A phenylalanine in a loop of the carbon storage regulator from Gimesia is the only aromatic residue at the site where a designed nanobody is modelled to sit. All structures and outcomes here are computed predictions, with no measured affinity behind them.

Target: MFVISRKTNESVFINELEVTVGWIRFNKVQLIIGFDDEIAPLEDILYESTKMEIGDEISIIAVHITKDKVRLGIDAPRGTRIDRSKGPES

Starting nanobody: QVQLVESGGGLVQAGGSLRLSCAASGATFELPIMTWFRQAPGKEREFVAAVNMEDGSTTYLPSVKGRFTISRDNAKNTVYLQMSSLKPEDTAVYYCGGIFLKRGVTPIIRFYWGQGTQVTVSS

A model of the two together, with the target as the first chain:
């Protein structure tokens, strides 16, 4: 499991998938999931200690939520690129 | 499980029109986004159009804006691609795609693709 803390409007990239933290509230956080530059992103709410499944192989857990940030746990296959910034365009 | 089935492809002369259909079947809960992609021989797959099934907003590949129109029929779980002013460069296999979102305590996002329908534009 890869672990990273993000504030509102900060992103983590899972290969080409962009996960952005939206608003943060007590015990829940808005996640904004971007798939393609041309496609409007999806958004949903993730509760603390719960997980979101993305495709068959990726899950994101809101490990801990504070007033101003969320600690995300990311499970993904070996070799998955996980980064704070969009990598070199392939 | 969701299945996507494209239809409406064929051979058409340049300047002509075709209407593609993509019907979603099976466990068709919520498909908030449906898309069209295309792939010509020897080229990478290319995004063509997307529609948000909830609010009807659309996005297009710049080279097809004004010529292609994506639309929806939520009652039939079907998306259409009306193609006009077709060019030989539009020749490709056209694929329908869908993004499934189940909201709730454990949100689930899934991706579905059809098998494609051939569009051939002769000059």
């Amino acid at each position: 499991m890869f672990v990273i803390s993000r504030k509102t409007n900060e992103s983590v990239f899972i290969n080409e998938l962009e996960v952005t933290v939206g608003w943060i509230r007590f015990n829940k956080v808005q996640l904004i999931i971007g798939f393609d530059d041309e496609i409007a992103p999806l958004e949903d709410i993730l509760y603390e200690s719960t997980k979101m499944e993305i495709g068959d192989e990726i899950s994101i857990i809101a490990v801990h939520i504070t007033k101003d940030k969320v600690r995300l746990g990311i499970d993904a296959p070996r070799g998955t690129r996980i980064d704070r910034s969009k990598g070199p365009e392939s | 499980q969701v299945q996507l089935v494209e239809s409406g492809g064929g051979l058409v002369q340049a300047g002509g029109s075709l209407r593609l259909s993509c019907a979603a079947s099976g466990a068709t809960f919520e498909l908030p986004i449906m898309t069209w992609f295309r792939q010509a021989p020897g080229k990478e797959r290319e995004f063509v159009a997307a529609v948000n099934m909830e609010d009807g907003s659309t996005t297009y590949l710049p080279s097809v804006k004004g010529r292609f129109t994506i639309s929806r029929d939520n009652a039939k779980n079907t998306v259409y691609l009306q193609m006009s002013s077709l060019k030989p460069e539009d020749t490709a296999v056209y694929y329908c795609g869908g993004i499934f979102l189940k909201r709730g305590v454990t949100p689930i996002i899934r991706f579905y693709w059809g098998q494609g329908t051939q569009v051939t534009v002769s000059s």

Numbering runs sequentially along each chain, not by an antibody scheme. Substitutions are always in the binder, and each mutant is built on and compared with the reference, the best design so far.

Is E30D+M53L+D55S likely to strengthen binding? None of the original residues, one in CDR1 and two in CDR2, steadily contacts the target.

Prediction: Yes, likely, and this mutant becomes the reference. Binder S55 only grazes target A40, but binder I33 gains target F35, while binder N52 meets target A40 and hydrogen-bonds to the P41 backbone. The benefit may be indirect, through better seating of the loops.

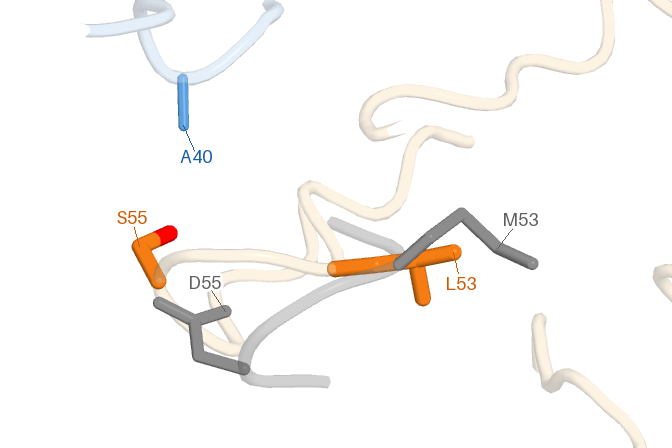
D55S and M53L near target A40, with the old binder overlaid on the new pose, old side chains gray, new ones orange and target residues blue. These views use one predicted model apiece and draw its polar contacts as dashes; the text counts only contacts that most of the models share.

Should R103N+T106E+P107W be considered a downgrade? In CDR3, R103 forms a salt bridge with target D44, T106 brushes target K51, and P107 rests against target D44, L46 and M52.

Prediction: Yes, a large downgrade. No reliable bound arrangement emerges. The lost charge or the bulky tryptophan could be responsible.

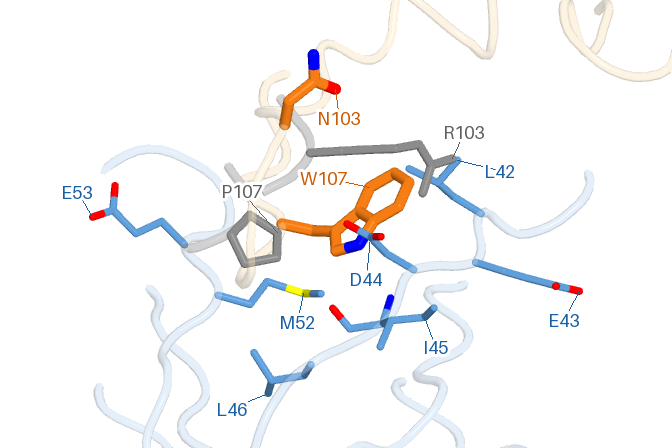
P107W and R103N overlaid on the earlier pose, near target D44, L46 and M52.

Does T35K+L101A+F111P make the binder–target association less stable? T35 in CDR1 contacts target I39; in CDR3, L101 contacts target L42, and F111 covers target F35, I54 and G55.

Prediction: Yes, much less stable. The binder cannot be placed with confidence, plausibly because two hydrophobic side chains shrink while a charge arrives beside a nonpolar surface.

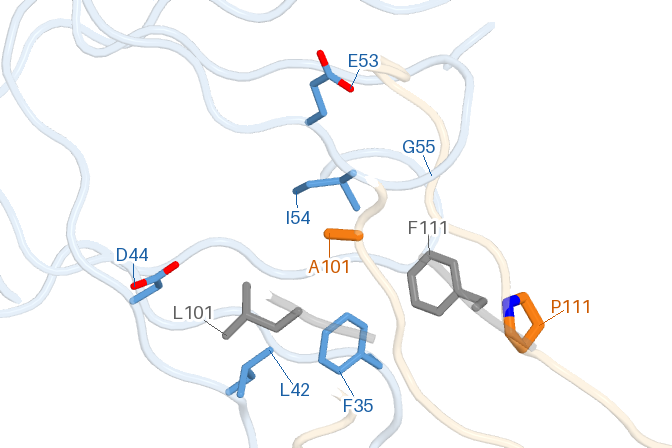
F111P and L101A overlaid on the earlier pose, near target F35, L42 and I54.

Is P32R+I109N+R110Y likely to strengthen binding? P32 in CDR1 touches target L42. In CDR3, I109 nestles among target I33, F35 and I54, and R110 forms salt bridges with target E53 and D56.

Prediction: No, it probably weakens it greatly. No dependable complex results. Polar groups facing hydrophobic residues, and a neutral ring facing acids, are all likely mismatches.

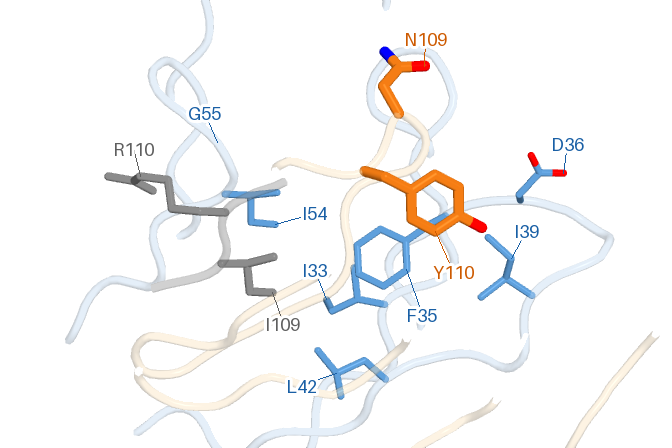
I109N and R110Y overlaid on the earlier pose, near target I33, F35 and I54.

Is I33F+L101F+F111W a downgrade from the reference? I33 in CDR1 lies against target F35, I39 and L42, binder L101 against target L42, and binder F111 against target F35, I54 and G55.

Prediction: Yes, a large downgrade. The larger rings reach additional residues, but binder W111 trades target F35 for L17, and binder N52 loses its hold on target A40 and P41. Extra bulk may unseat the loops.

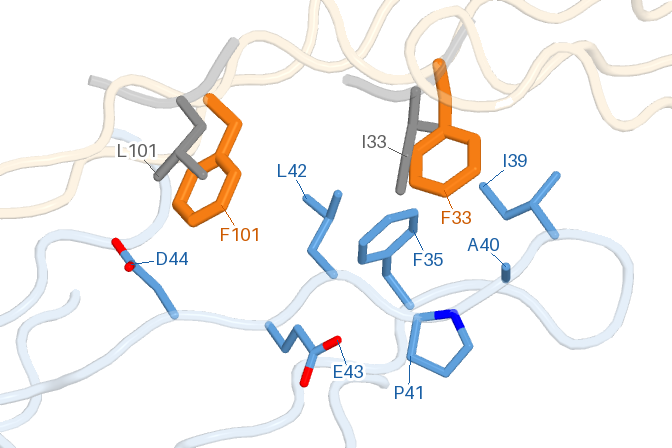
I33F and L101F beside target F35, I39, L42 and D44.

Does I33R+R110K make the association less stable? Binder I33 sits on the hydrophobic patch of target F35, I39 and L42, while binder R110 pairs with target E53 and D56.

Prediction: Yes, far less stable. Binder R33 retains only target I39, K110 makes neither salt bridge, and N52 loses contact. The patch probably disfavors charge, and lysine may lack the geometry of arginine's broad tip.

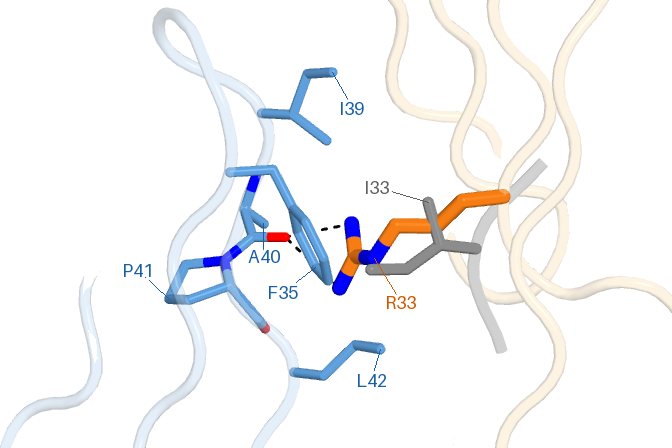
I33R beside target F35, I39 and L42.

Is E54F+P107Y likely to strengthen binding? E54 in CDR2 skims target L42 and E43, and binder P107 fits against target D44, L46 and M52.

Prediction: No, it probably weakens it sharply. The binder's placement becomes uncertain. Either aromatic ring might crowd the interface.

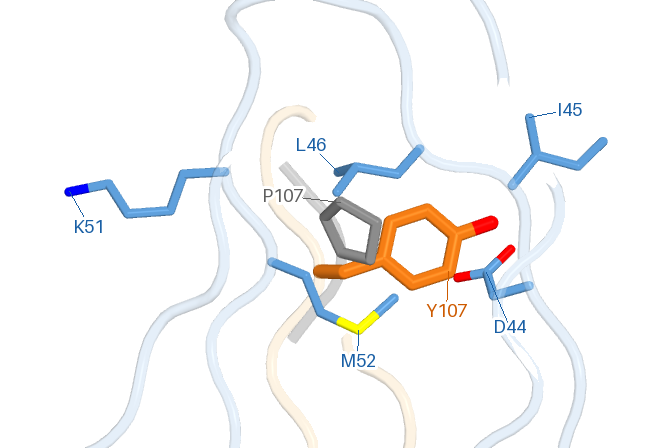
P107Y overlaid on the earlier pose, near target D44, L46 and M52.

Should T59A+I109N count as a downgrade? T59 in CDR2 hydrogen-bonds to the backbone of target E38, and binder I109 contacts target I33, F35 and I54.

Prediction: Yes, a severe downgrade, with no trustworthy pose. Alanine has no hydroxyl to offer, and asparagine brings an amide into nonpolar surroundings; either could be costly.

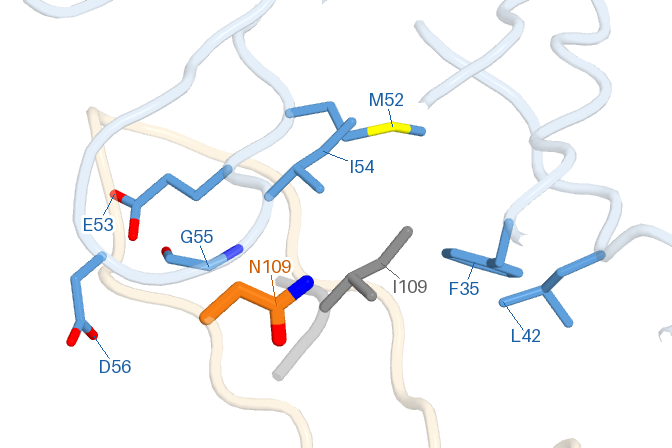
I109N overlaid on the earlier pose, near target F35, L42 and I54.

Does E54D+R103K make the association less stable? Binder E54 lightly touches target L42 and E43. Binder R103 makes a salt bridge to target D44 and a hydrogen bond to the E43 backbone.

Prediction: Yes, less stable. Binder K103 still touches target D44 but makes neither polar bond, D54 has no lasting contact, and N52 loses its bond to target P41. Both charges are preserved, so reach and shape seem to matter.

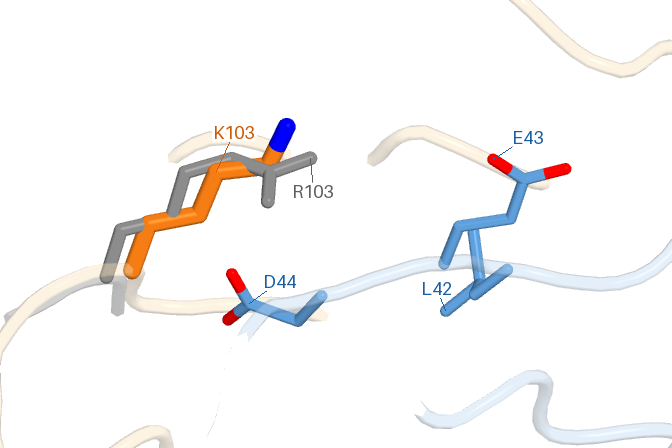
R103K beside target L42, E43 and D44.

Is N52L+E54R+T106I likely to strengthen binding? N52 in CDR2 hydrogen-bonds to the backbone of target A40 and P41. Binder E54 grazes target L42 and E43, and binder T106 grazes target K51.

Prediction: No, it probably weakens it greatly. No convincing complex forms. Leucine cannot replace asparagine's side-chain hydrogen bonds, although the other substitutions may contribute.

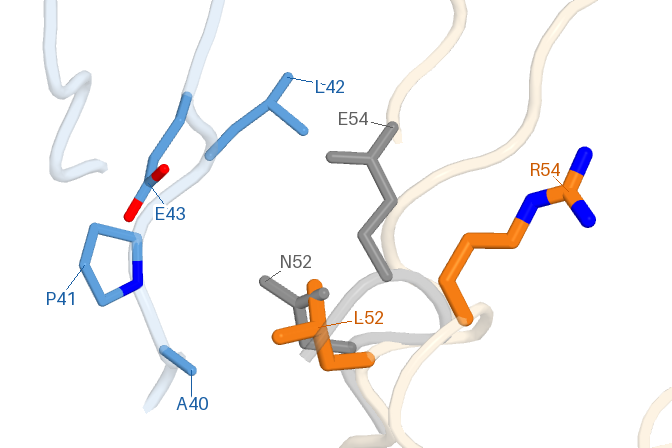
N52L and E54R overlaid on the earlier pose, near target A40, P41, L42 and E43.

Would I109T+R110G+F111L be a downgrade? In this CDR3 stretch, I109 and F111 share target F35 and I54, while R110 engages target E53 and D56.

Prediction: Yes, a large one. The binder finds no clear position, perhaps because hydrophobic surface, positive charge and backbone stiffness all diminish together.

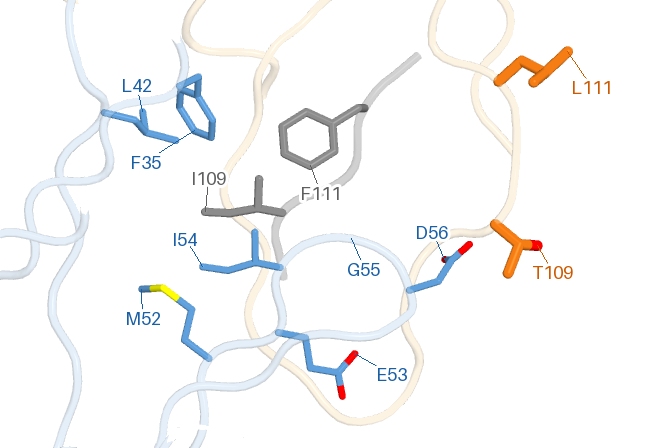
I109T and F111L overlaid on the earlier pose, near target F35, I54 and G55.

Does I33R+R110L make the association less stable? Binder I33 contacts target F35, I39 and L42, and binder R110 bridges target E53 and D56.

Prediction: Yes, much less stable, and the bound geometry is unresolved. Arginine probably suits the hydrophobic patch as poorly as leucine suits the acids.

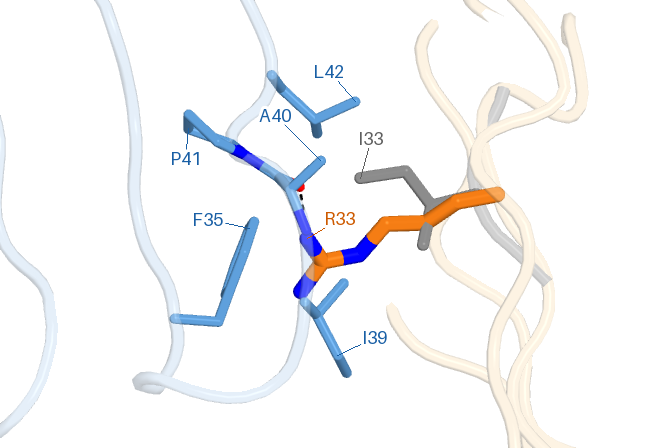
I33R with target F35, I39, P41 and L42.

Is N52L+R110H+F111Y likely to strengthen binding? Binder N52 bonds to the target backbone at A40 and P41, R110 pairs with target E53 and D56, and F111 covers target F35, I54 and G55.

Prediction: No, it probably weakens it severely. No reliable pose remains. Leucine lacks the amide, histidine is mostly uncharged and tyrosine adds a hydroxyl near nonpolar residues, any of which could hurt.

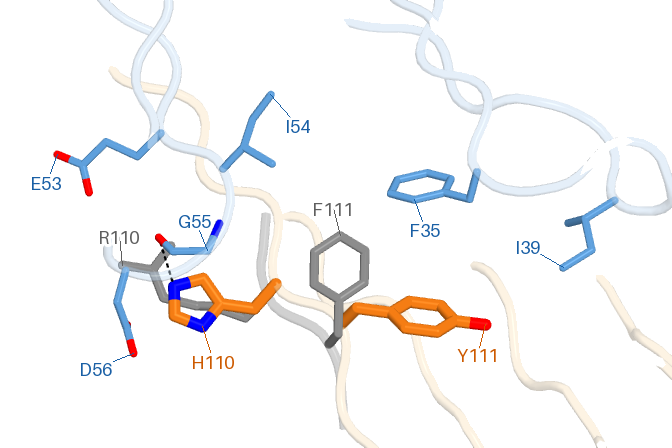
R110H and F111Y near target F35, E53, I54 and D56.

Should P32M+T106E be considered a downgrade? Binder P32 leans on target L42, and binder T106 only just reaches target K51.

Prediction: No, an upgrade, and it becomes the reference. Binder M32 keeps target L42, and E106 lies more firmly against target K51, though binder R110 eases off target G55. Charge attraction or methionine's flexibility may help. The earlier loss with R103N+T106E+P107W therefore probably came from its other substitutions.

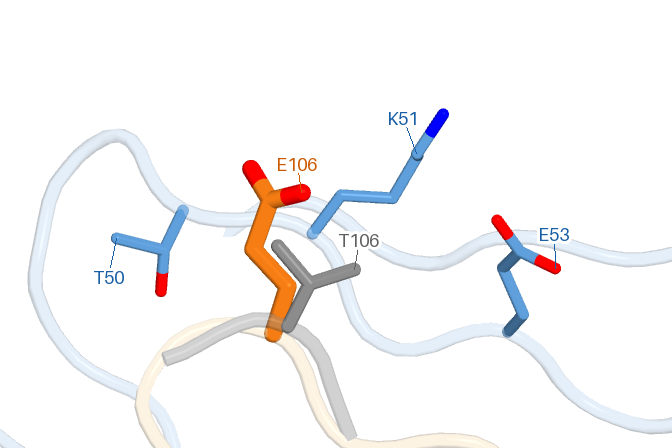
T106E beside target T50, K51 and E53.

Does P107I+I108F+R110S make the association less stable? Binder P107 contacts target D44 and M52, I108 lies along target E53, and R110 forms salt bridges with target E53 and D56.

Prediction: Yes, far less stable. Binder I107 and F108 keep those contacts, and I107 adds a backbone bond to target K51. However, binder S110 holds nothing steadily, and E106 sits near the like charge of target E53. The missing salt bridges are a plausible cause.

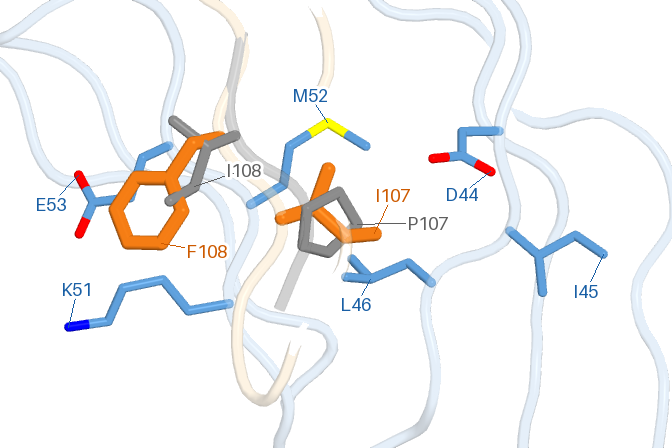
P107I and I108F beside target D44, K51, M52 and E53.

Is I99V+P107L+I109L likely to strengthen binding? In CDR3, I99 touches target F35, P107 touches target D44 and M52, and I109 sits among target I33, F35 and I54.

Prediction: No, it probably weakens it greatly. Binder L109 exchanges target I33 and F35 for L42, and binder R103 loses its bond to target E43. Target K51 gains a backbone bond from binder L107 and a salt bridge from E106, but an altered CDR3 fit seems to outweigh these.

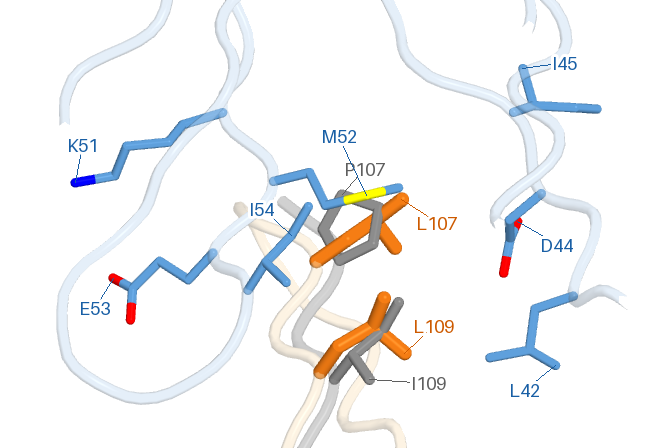
I109L and P107L beside target L42, K51, M52 and I54.

Is L31N+M32A+T35I a downgrade from the reference? In CDR1, L31 has no lasting contact, M32 rests on target L42, and T35 brushes target I39.

Prediction: No, an upgrade, and it becomes the reference. Binder A32 only grazes target L42, which binder N31, I99 and I109 now contact, and binder I35 still just brushes target I39. A few contacts elsewhere lapse. The smaller residue at 32 may let its neighbors close in, though no substitution is tested alone.

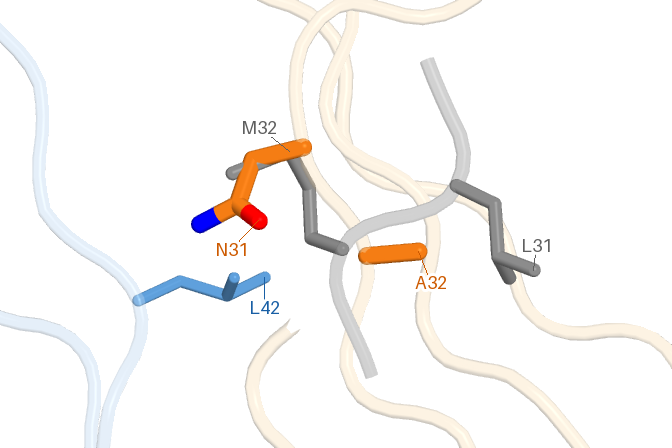
M32A and L31N beside target L42.

Does N31I+I108Y+F111V make the association less stable? Binder N31 contacts target L42, I108 contacts target E53, and F111 covers target F35, I54 and G55.

Prediction: Yes, less stable. Binder I31 and Y108 keep their partners, whereas V111 makes no consistent contact. Valine is probably too short to replace the ring.

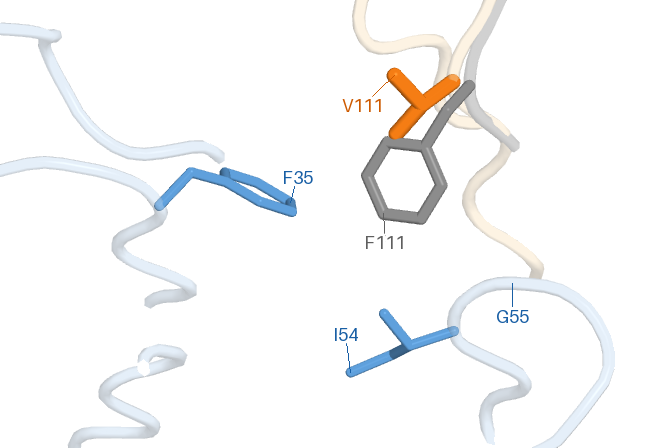
F111V beside target F35, I54 and G55.

The best design overall carries E30D+L31N+P32A+T35I+M53L+D55S+T106E. It is predicted to bind far better than the starting nanobody, through a confidently modelled interface.

Final nanobody: QVQLVESGGGLVQAGGSLRLSCAASGATFDNAIMIWFRQAPGKEREFVAAVNLESGSTTYLPSVKGRFTISRDNAKNTVYLQMSSLKPEDTAVYYCGGIFLKRGVEPIIRFYWGQGTQVTVSS

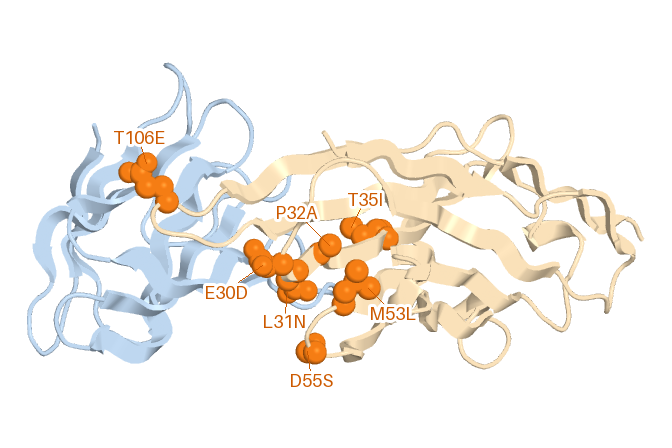
The final complex, with the target pale blue, the binder pale orange and side chains that differ from the start as orange spheres.

The predictions favor a binder that covers target F35, I39, L42 and I54 with closely fitted hydrophobic side chains: isoleucines at binder 33, 99 and 109, and phenylalanine at 111. Binder P107 and I109 also pair their backbones with the target's at E53 and G55. Around this core, they favor arginine at binder 103 for target D44 and at 110 for target E53 and D56, with binder N52 and T59 hydrogen-bonding to the backbone of the target loop from E38 to P41.

The predicted gains come from changes at the rim, in combinations that include glutamate at binder 106 near target K51, and asparagine at 31 with alanine at 32 near target L42. Since every mutant combines substitutions, individual preferences remain inferences. On that evidence, avoid polar or charged groups in the core, larger rings or shorter side chains there, replacing binder P107, and swapping either arginine, even for lysine.